User: The target is a type II toxin-antitoxin system RelE/ParE family toxin from Saprospirales.

Target sequence: MAQTYQVVVTPQAEESLDAIVGYLLETASDAVAERVRAGIIEEIRGLSNMPQRHGLLQGVDNLLITYRRALKWSYRIIFTVEEEDFLVLVIEIDHGKRNPEELKNVLL

Starting nanobody, numbered sequentially along the chain: QVQLVESGGGLVQPGRSLRLSCAASGYPFRFLIMAWYRQAPGKQRELVASILSERRKLYADSVKGRFTISRDNGKNTVYLQMNSLKPEDTAVYYCNVKFFGYWGQGTQVTVSS

Reply: Every structure here, and every gain, loss or tie in binding, is a computed estimate rather than a measurement.

User: Evaluate F31N, S50D and R56N against the starting template. Binder F31 rests on target D85 and L87, and S50 grazes target L64. R56 lies against target L64 and I65 and hydrogen-bonds to the L63 and L64 backbone.

Reply: This mutant probably underperforms the template. No reliable bound structure emerges. Shorter side chains and a new charge may suit these largely nonpolar contacts poorly.

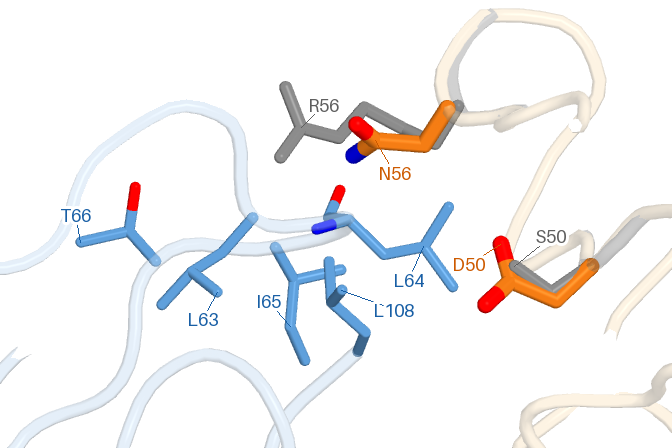
R56N and S50D, overlaid on the template's pose near target L63, L64 and I65, with old side chains gray, new ones orange and target residues blue. The close-ups each come from a single predicted structure, whose polar contacts are dashed; the discussion ignores those that don't recur across predictions.

User: What is the expected outcome of S50T, L58Q and F99K? Binder S50 and L58 meet target L64. F99, in CDR3, packs against target T10, Q12, I91 and L107, with a backbone hydrogen bond to Q12.

Reply: Probably diminished binding, with an uncertain placement. Lysine would put a charge among the hydrophobic neighbors of position 99, though the other substitutions may contribute.

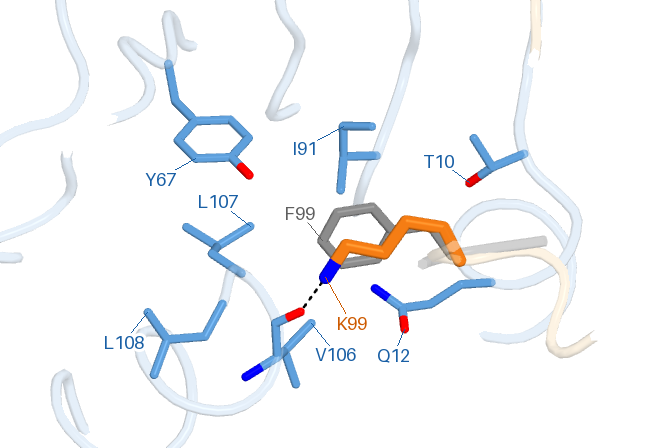
F99K near target T10, Q12, I91 and L107.

User: Do I33V, I51V and R56Y strengthen the hold? Binder I33 leans on target L64, I51 only brushes it, and R56 bonds to the backbone there.

Reply: No, predicted binding gets weaker. The new contacts are unresolved, but valine has less reach and tyrosine cannot reproduce arginine's hydrogen bonding.

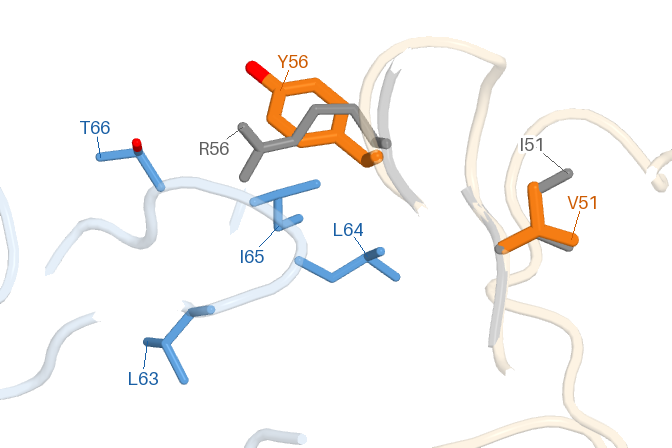
R56Y and I51V, overlaid on the template's pose beside target L63, L64 and I65.

User: How does a mutant with R30L, S50E and F100L compare? Binder R30 forms a salt bridge with target D85, S50 skims target L64, and F100 covers target T10, P11 and L89.

Reply: It probably falls far below the template, and has no dependable pose. Losing a salt bridge and an aromatic ring while adding an acid near a leucine could each be costly.

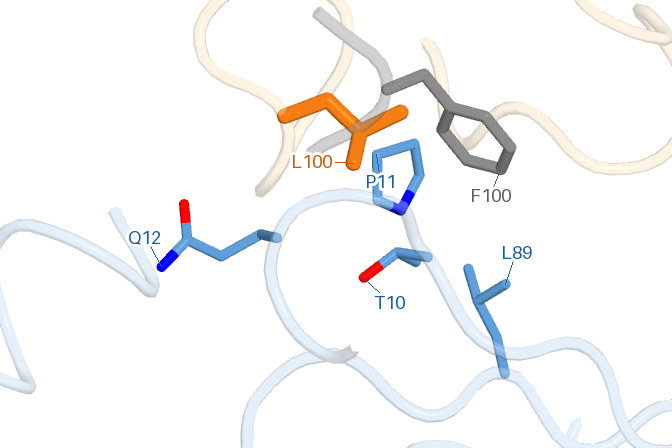
F100L beside target T10, P11 and L89.

User: What is expected from F31H alone? This CDR1 phenylalanine sits on target D85 and L87.

Reply: Probably unchanged binding. H31 keeps both contacts and hydrogen-bonds to D85, which may merely offset the loss of a more hydrophobic ring. The template stays.

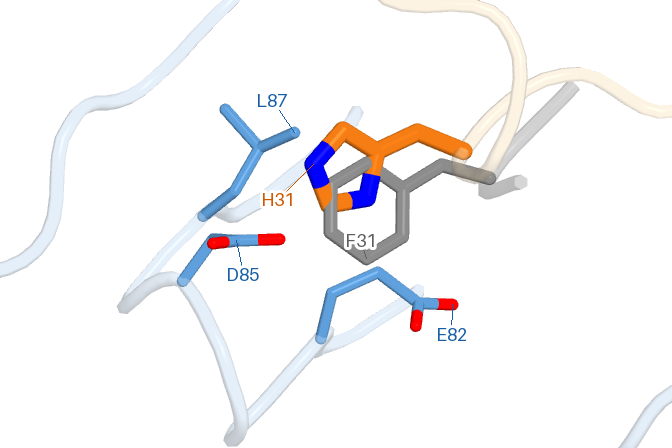
F31H near target D85 and L87.

User: Do R30V, K98A and F100L tighten binding? Binder R30 pairs with target D85, K98 hydrogen-bonds to the target L108 backbone, and F100 lies over target P11.

Reply: No, binding is predicted to weaken, and the arrangement is unclear. Valine and alanine cannot supply those polar interactions, but their effect is inseparable from that of F100L.

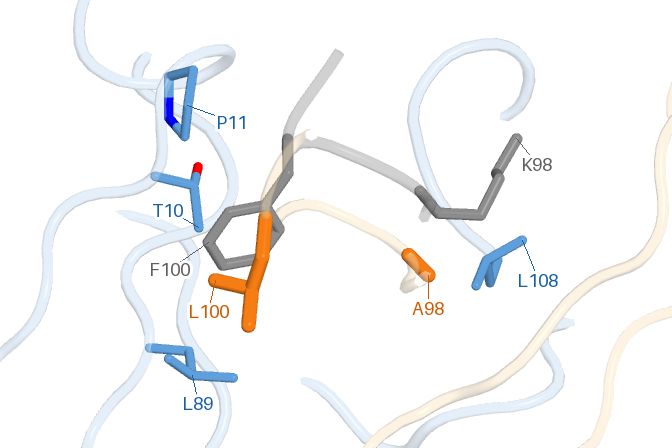
F100L and K98A near target T10, P11, L89 and L108.

User: Evaluate F31I, M34I and F100W. Binder F31 touches target D85 and L87, M34 has no stable contact, and F100 meets target T10, P11 and L89.

Reply: This mutant probably matches the template, which is retained. I31 keeps only L87, I34 stays out of contact, and W100 keeps T10 and P11 but loses L89. Binder I33 gains target I65, so the packing changes may balance out.

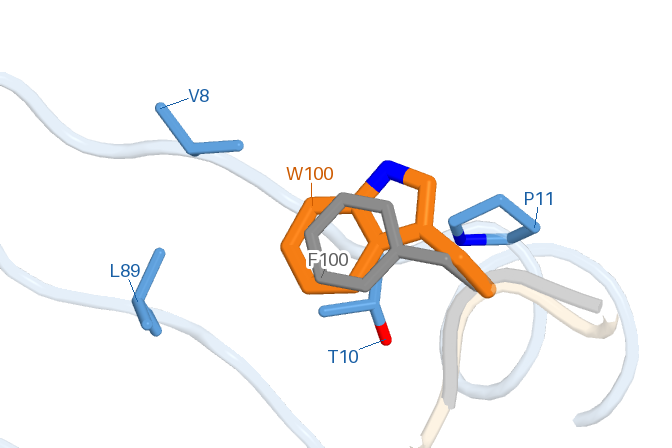
F100W near target T10, P11 and L89.

User: What should I expect from I51M, R56Y and F100I? Binder I51 barely reaches target L64, R56 bonds to the adjacent backbone, and F100 rests on target P11.

Reply: Probably diminished binding, with no trustworthy pose. Branched isoleucine may cover a proline less well than a flat ring does, although R56Y also appeared in an earlier losing mutant.

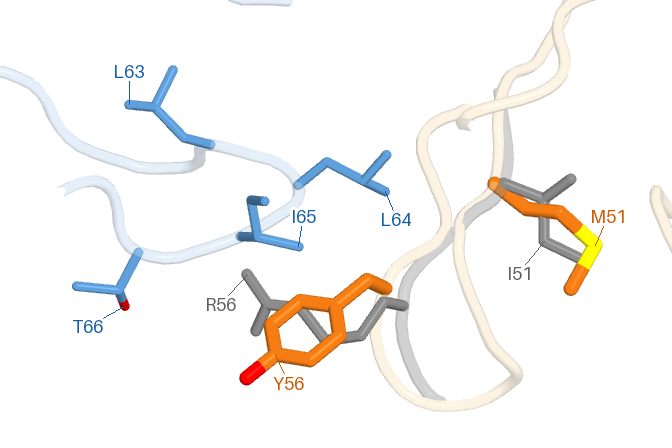
R56Y and I51M, overlaid on the template's pose near target L63, L64 and I65.

User: Does F100Y strengthen binding by itself? The binder's phenylalanine contacts target T10, P11 and L89.

Reply: No, modelled binding gets weaker and the placement becomes doubtful. Only a hydroxyl is added, and it may be hard to accommodate there. Since tryptophan was tolerated alongside other substitutions, size alone is an unlikely explanation.

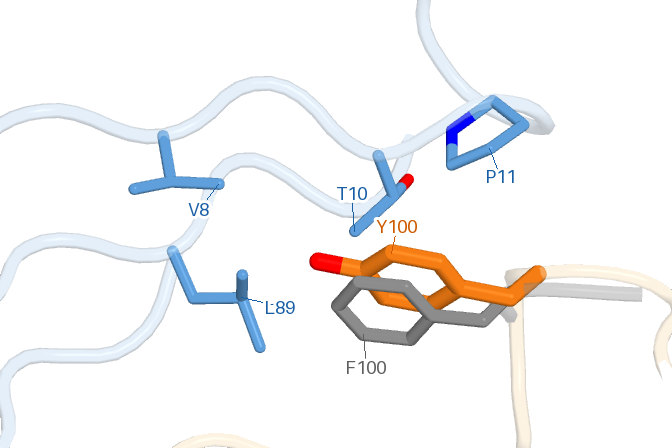
F100Y beside target T10, P11 and L89.

User: Compare Y27K, S50D and F99L with the template. Binder Y27 grazes target V8, S50 grazes target L64, and F99 nestles against target I91 and L107.

Reply: The mutant probably underperforms by a wide margin and cannot be placed reliably. Leucine may underfill the F99 site, and an acid at binder position 50 again accompanies a loss.

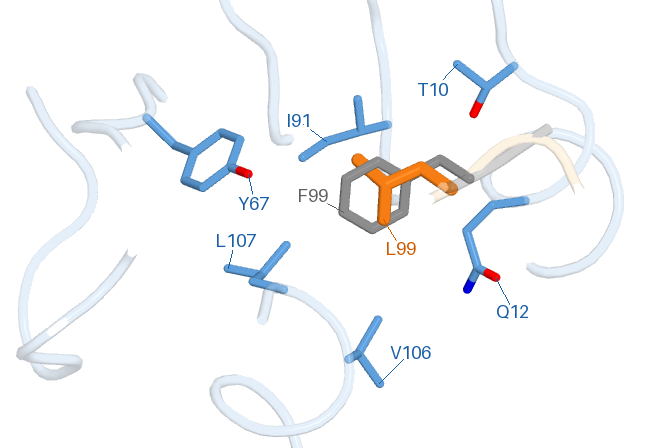
F99L, overlaid on the template's pose among target T10, Q12, I91 and L107.

User: What is the likely result of Y27M, L58W and F99W? Binder Y27 lightly touches target V8, L58 meets target L64, and F99 sits between target T10, Q12, I91 and L107.

Reply: Probably diminished binding. No convincing complex emerges, so crowding by either tryptophan is only a possibility.

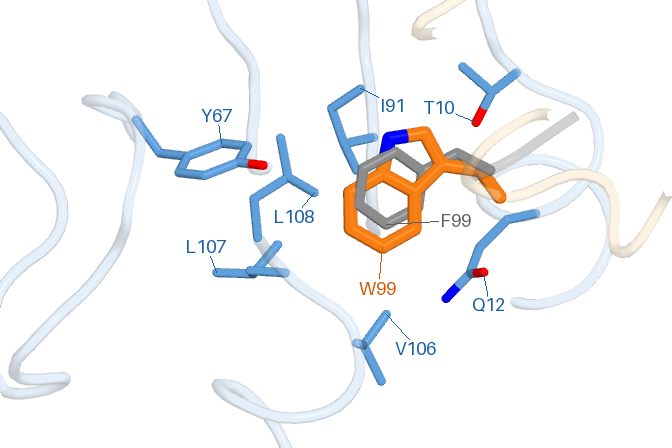
F99W near target T10, Q12, I91 and L107.

User: Do R30H, L52W and F99V improve the grip? Binder R30 pairs with target D85, L52 lies on target L64 and I65, and F99 contacts target I91 and L107.

Reply: No, predicted binding gets much weaker, with no settled pose. Mostly neutral histidine is a poor salt-bridge partner, tryptophan adds bulk, and valine offers little packing surface. Any could be responsible.

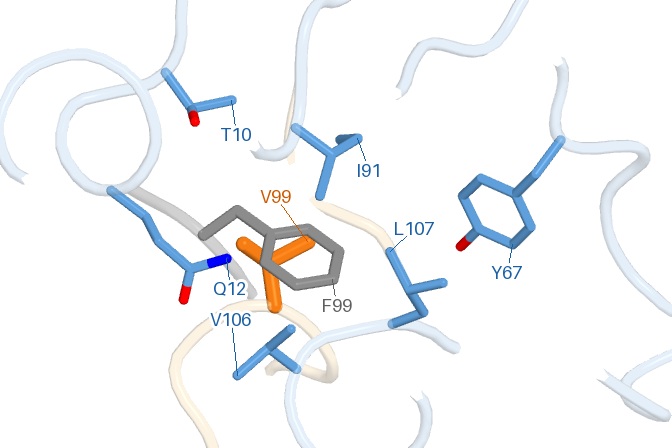
F99V among target T10, Q12, I91 and L107.

User: Evaluate L52K alone. This CDR2 leucine packs against target L64 and I65.

Reply: It probably outperforms the template, and becomes the new one. K52 keeps both contacts and adds a salt bridge to target E82. Its hydrocarbon stem apparently does leucine's job while its charged tip reaches the acid.

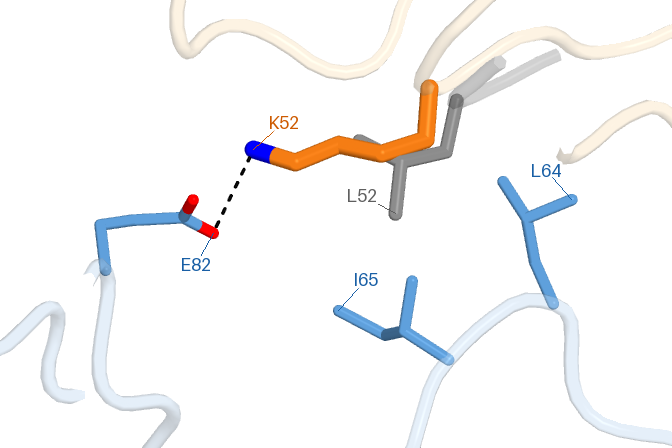
L52K beside target L64, I65 and E82.

User: What is expected from adding P28R, F31I and K98R? In this template, binder P28 has no lasting contact, F31 touches target L87, and K98 bonds to the target L108 backbone.

Reply: Probably greatly improved binding, and all three substitutions join the template. R28 brushes L87, I31 packs against target E82, and R98 bonds to the backbone of both target V106 and L108. Arginine's broad head can span neighboring carbonyls, which may help, but no substitution can take sole credit.

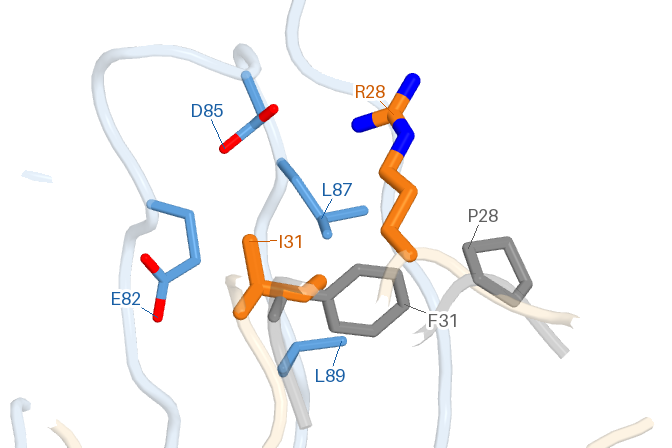
F31I and P28R near target E82, D85 and L87.

User: Do R28I, I31L and R98K strengthen binding? Binder R28 skims target L87, I31 meets target E82, and R98 holds the target V106 and L108 backbone.

Reply: No, computed binding gets far weaker. I28 makes no steady contact, L31 shifts to target D85, and K98 loses V106. Side-chain shape may matter here even when charge or hydrophobicity is conserved.

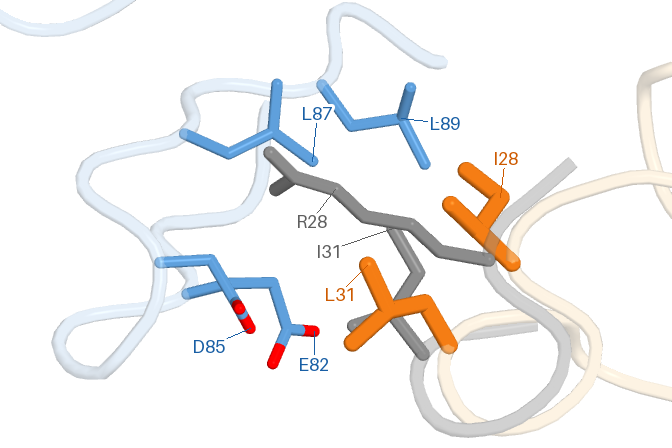
I31L and R28I near target E82, D85 and L87.

User: How do I31Y, R98K and F99Y compare with the template? Binder I31 touches target E82, R98 bridges target V106 and L108, and F99 packs against target T10, Q12, I91 and L107.

Reply: They probably underperform it greatly. Y31 moves to target L87, and K98 again loses V106. Y99 gives up packing with Q12 but keeps that backbone bond, and adds hydrogen bonds to target Y67 and the L107 backbone. These apparently fail to offset the losses.

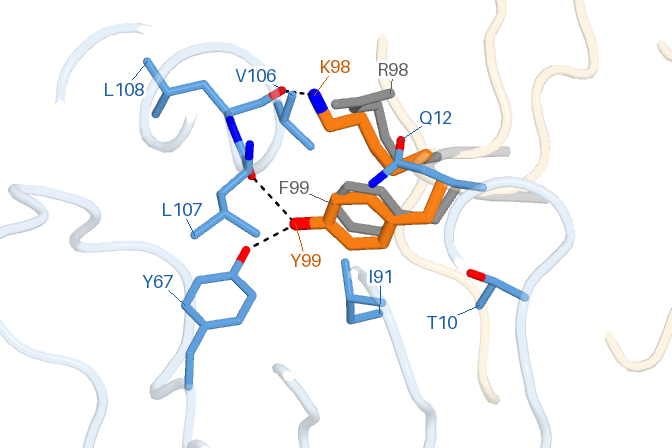
F99Y and R98K near target Q12, Y67, V106, L107 and L108.

User: What is the expected outcome of R98Y alone? The binder's arginine hydrogen-bonds to the backbone of target V106 and L108.

Reply: Probably greatly diminished binding. Y98 merely leans on L108. Binder F99 gains target I65, but I31, I33 and K52 lose their packing with target E82, L64 and I65, respectively. This suggests that arginine's bonds help seat the whole nanobody.

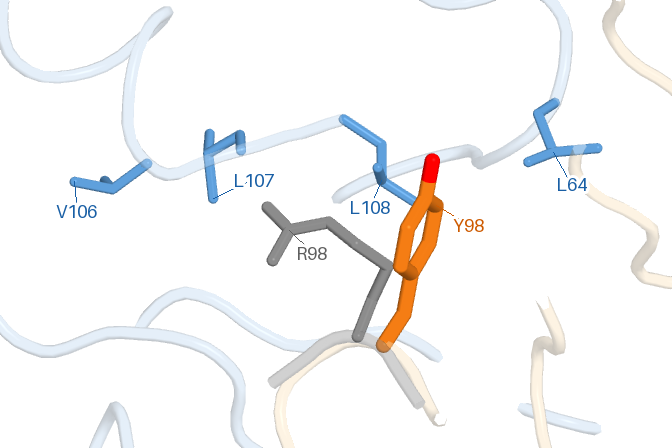
R98Y near target V106, L107 and L108.

User: Do R28Y, R56G and L58D strengthen the hold? Binder R28 grazes target L87, R56 now lies against target I65, and L58 against target L64.

Reply: No, binding is predicted to be much weaker, with no credible pose. Glycine removes a packing side chain and aspartate puts charge beside a leucine, plausibly undermining CDR2, though R28Y may contribute.

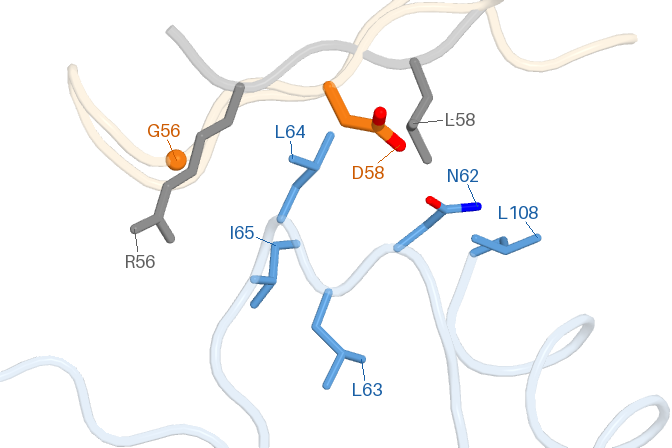
L58D and R56G beside target L63, L64 and I65.

User: Which design comes out best, and what does this target want?

Reply: The best carries P28R, F31I, L52K and K98R. Its predicted binding far exceeds that of the start, with moderate confidence in the interface.

Final sequence: QVQLVESGGGLVQPGRSLRLSCAASGYRFRILIMAWYRQAPGKQRELVASIKSERRKLYADSVKGRFTISRDNGKNTVYLQMNSLKPEDTAVYYCNVRFFGYWGQGTQVTVSS

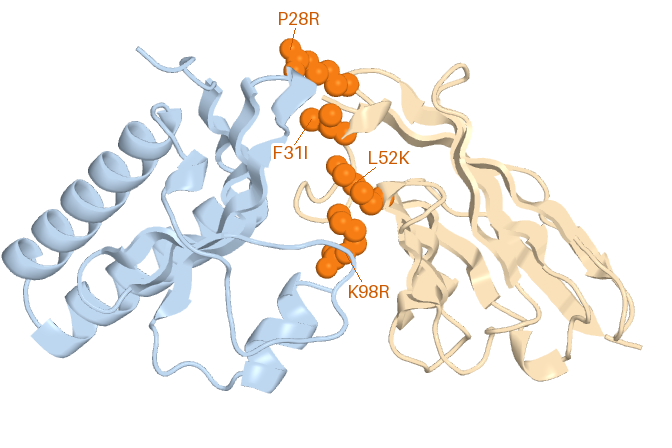
The final complex, with the target pale blue, the binder pale orange and side chains that differ from the start as orange spheres.

In CDR3, the predictions favor arginine at 98 to bond with the target V106 and L108 backbone. They favor phenylalanine at 99, against target T10, Q12, I91 and L107, and at 100, over target T10 and P11. Tryptophan may be tolerable at 100.

Target L64 and I65 appear to want hydrocarbon contact, supplied by binder I33, L58 and the stems of K52 and R56. The target's acids favor positive partners: binder K52 for E82, and R30 for E84 and D85. Binder I31 and R28 belong to the best combination, but their individual value is unknown.

The predictions argue most directly against tyrosine at binder position 98 or 100. With less certainty, because several substitutions came together, they also discourage lysine at 98, acids near target L64, and replacing binder R30, R56 or F99.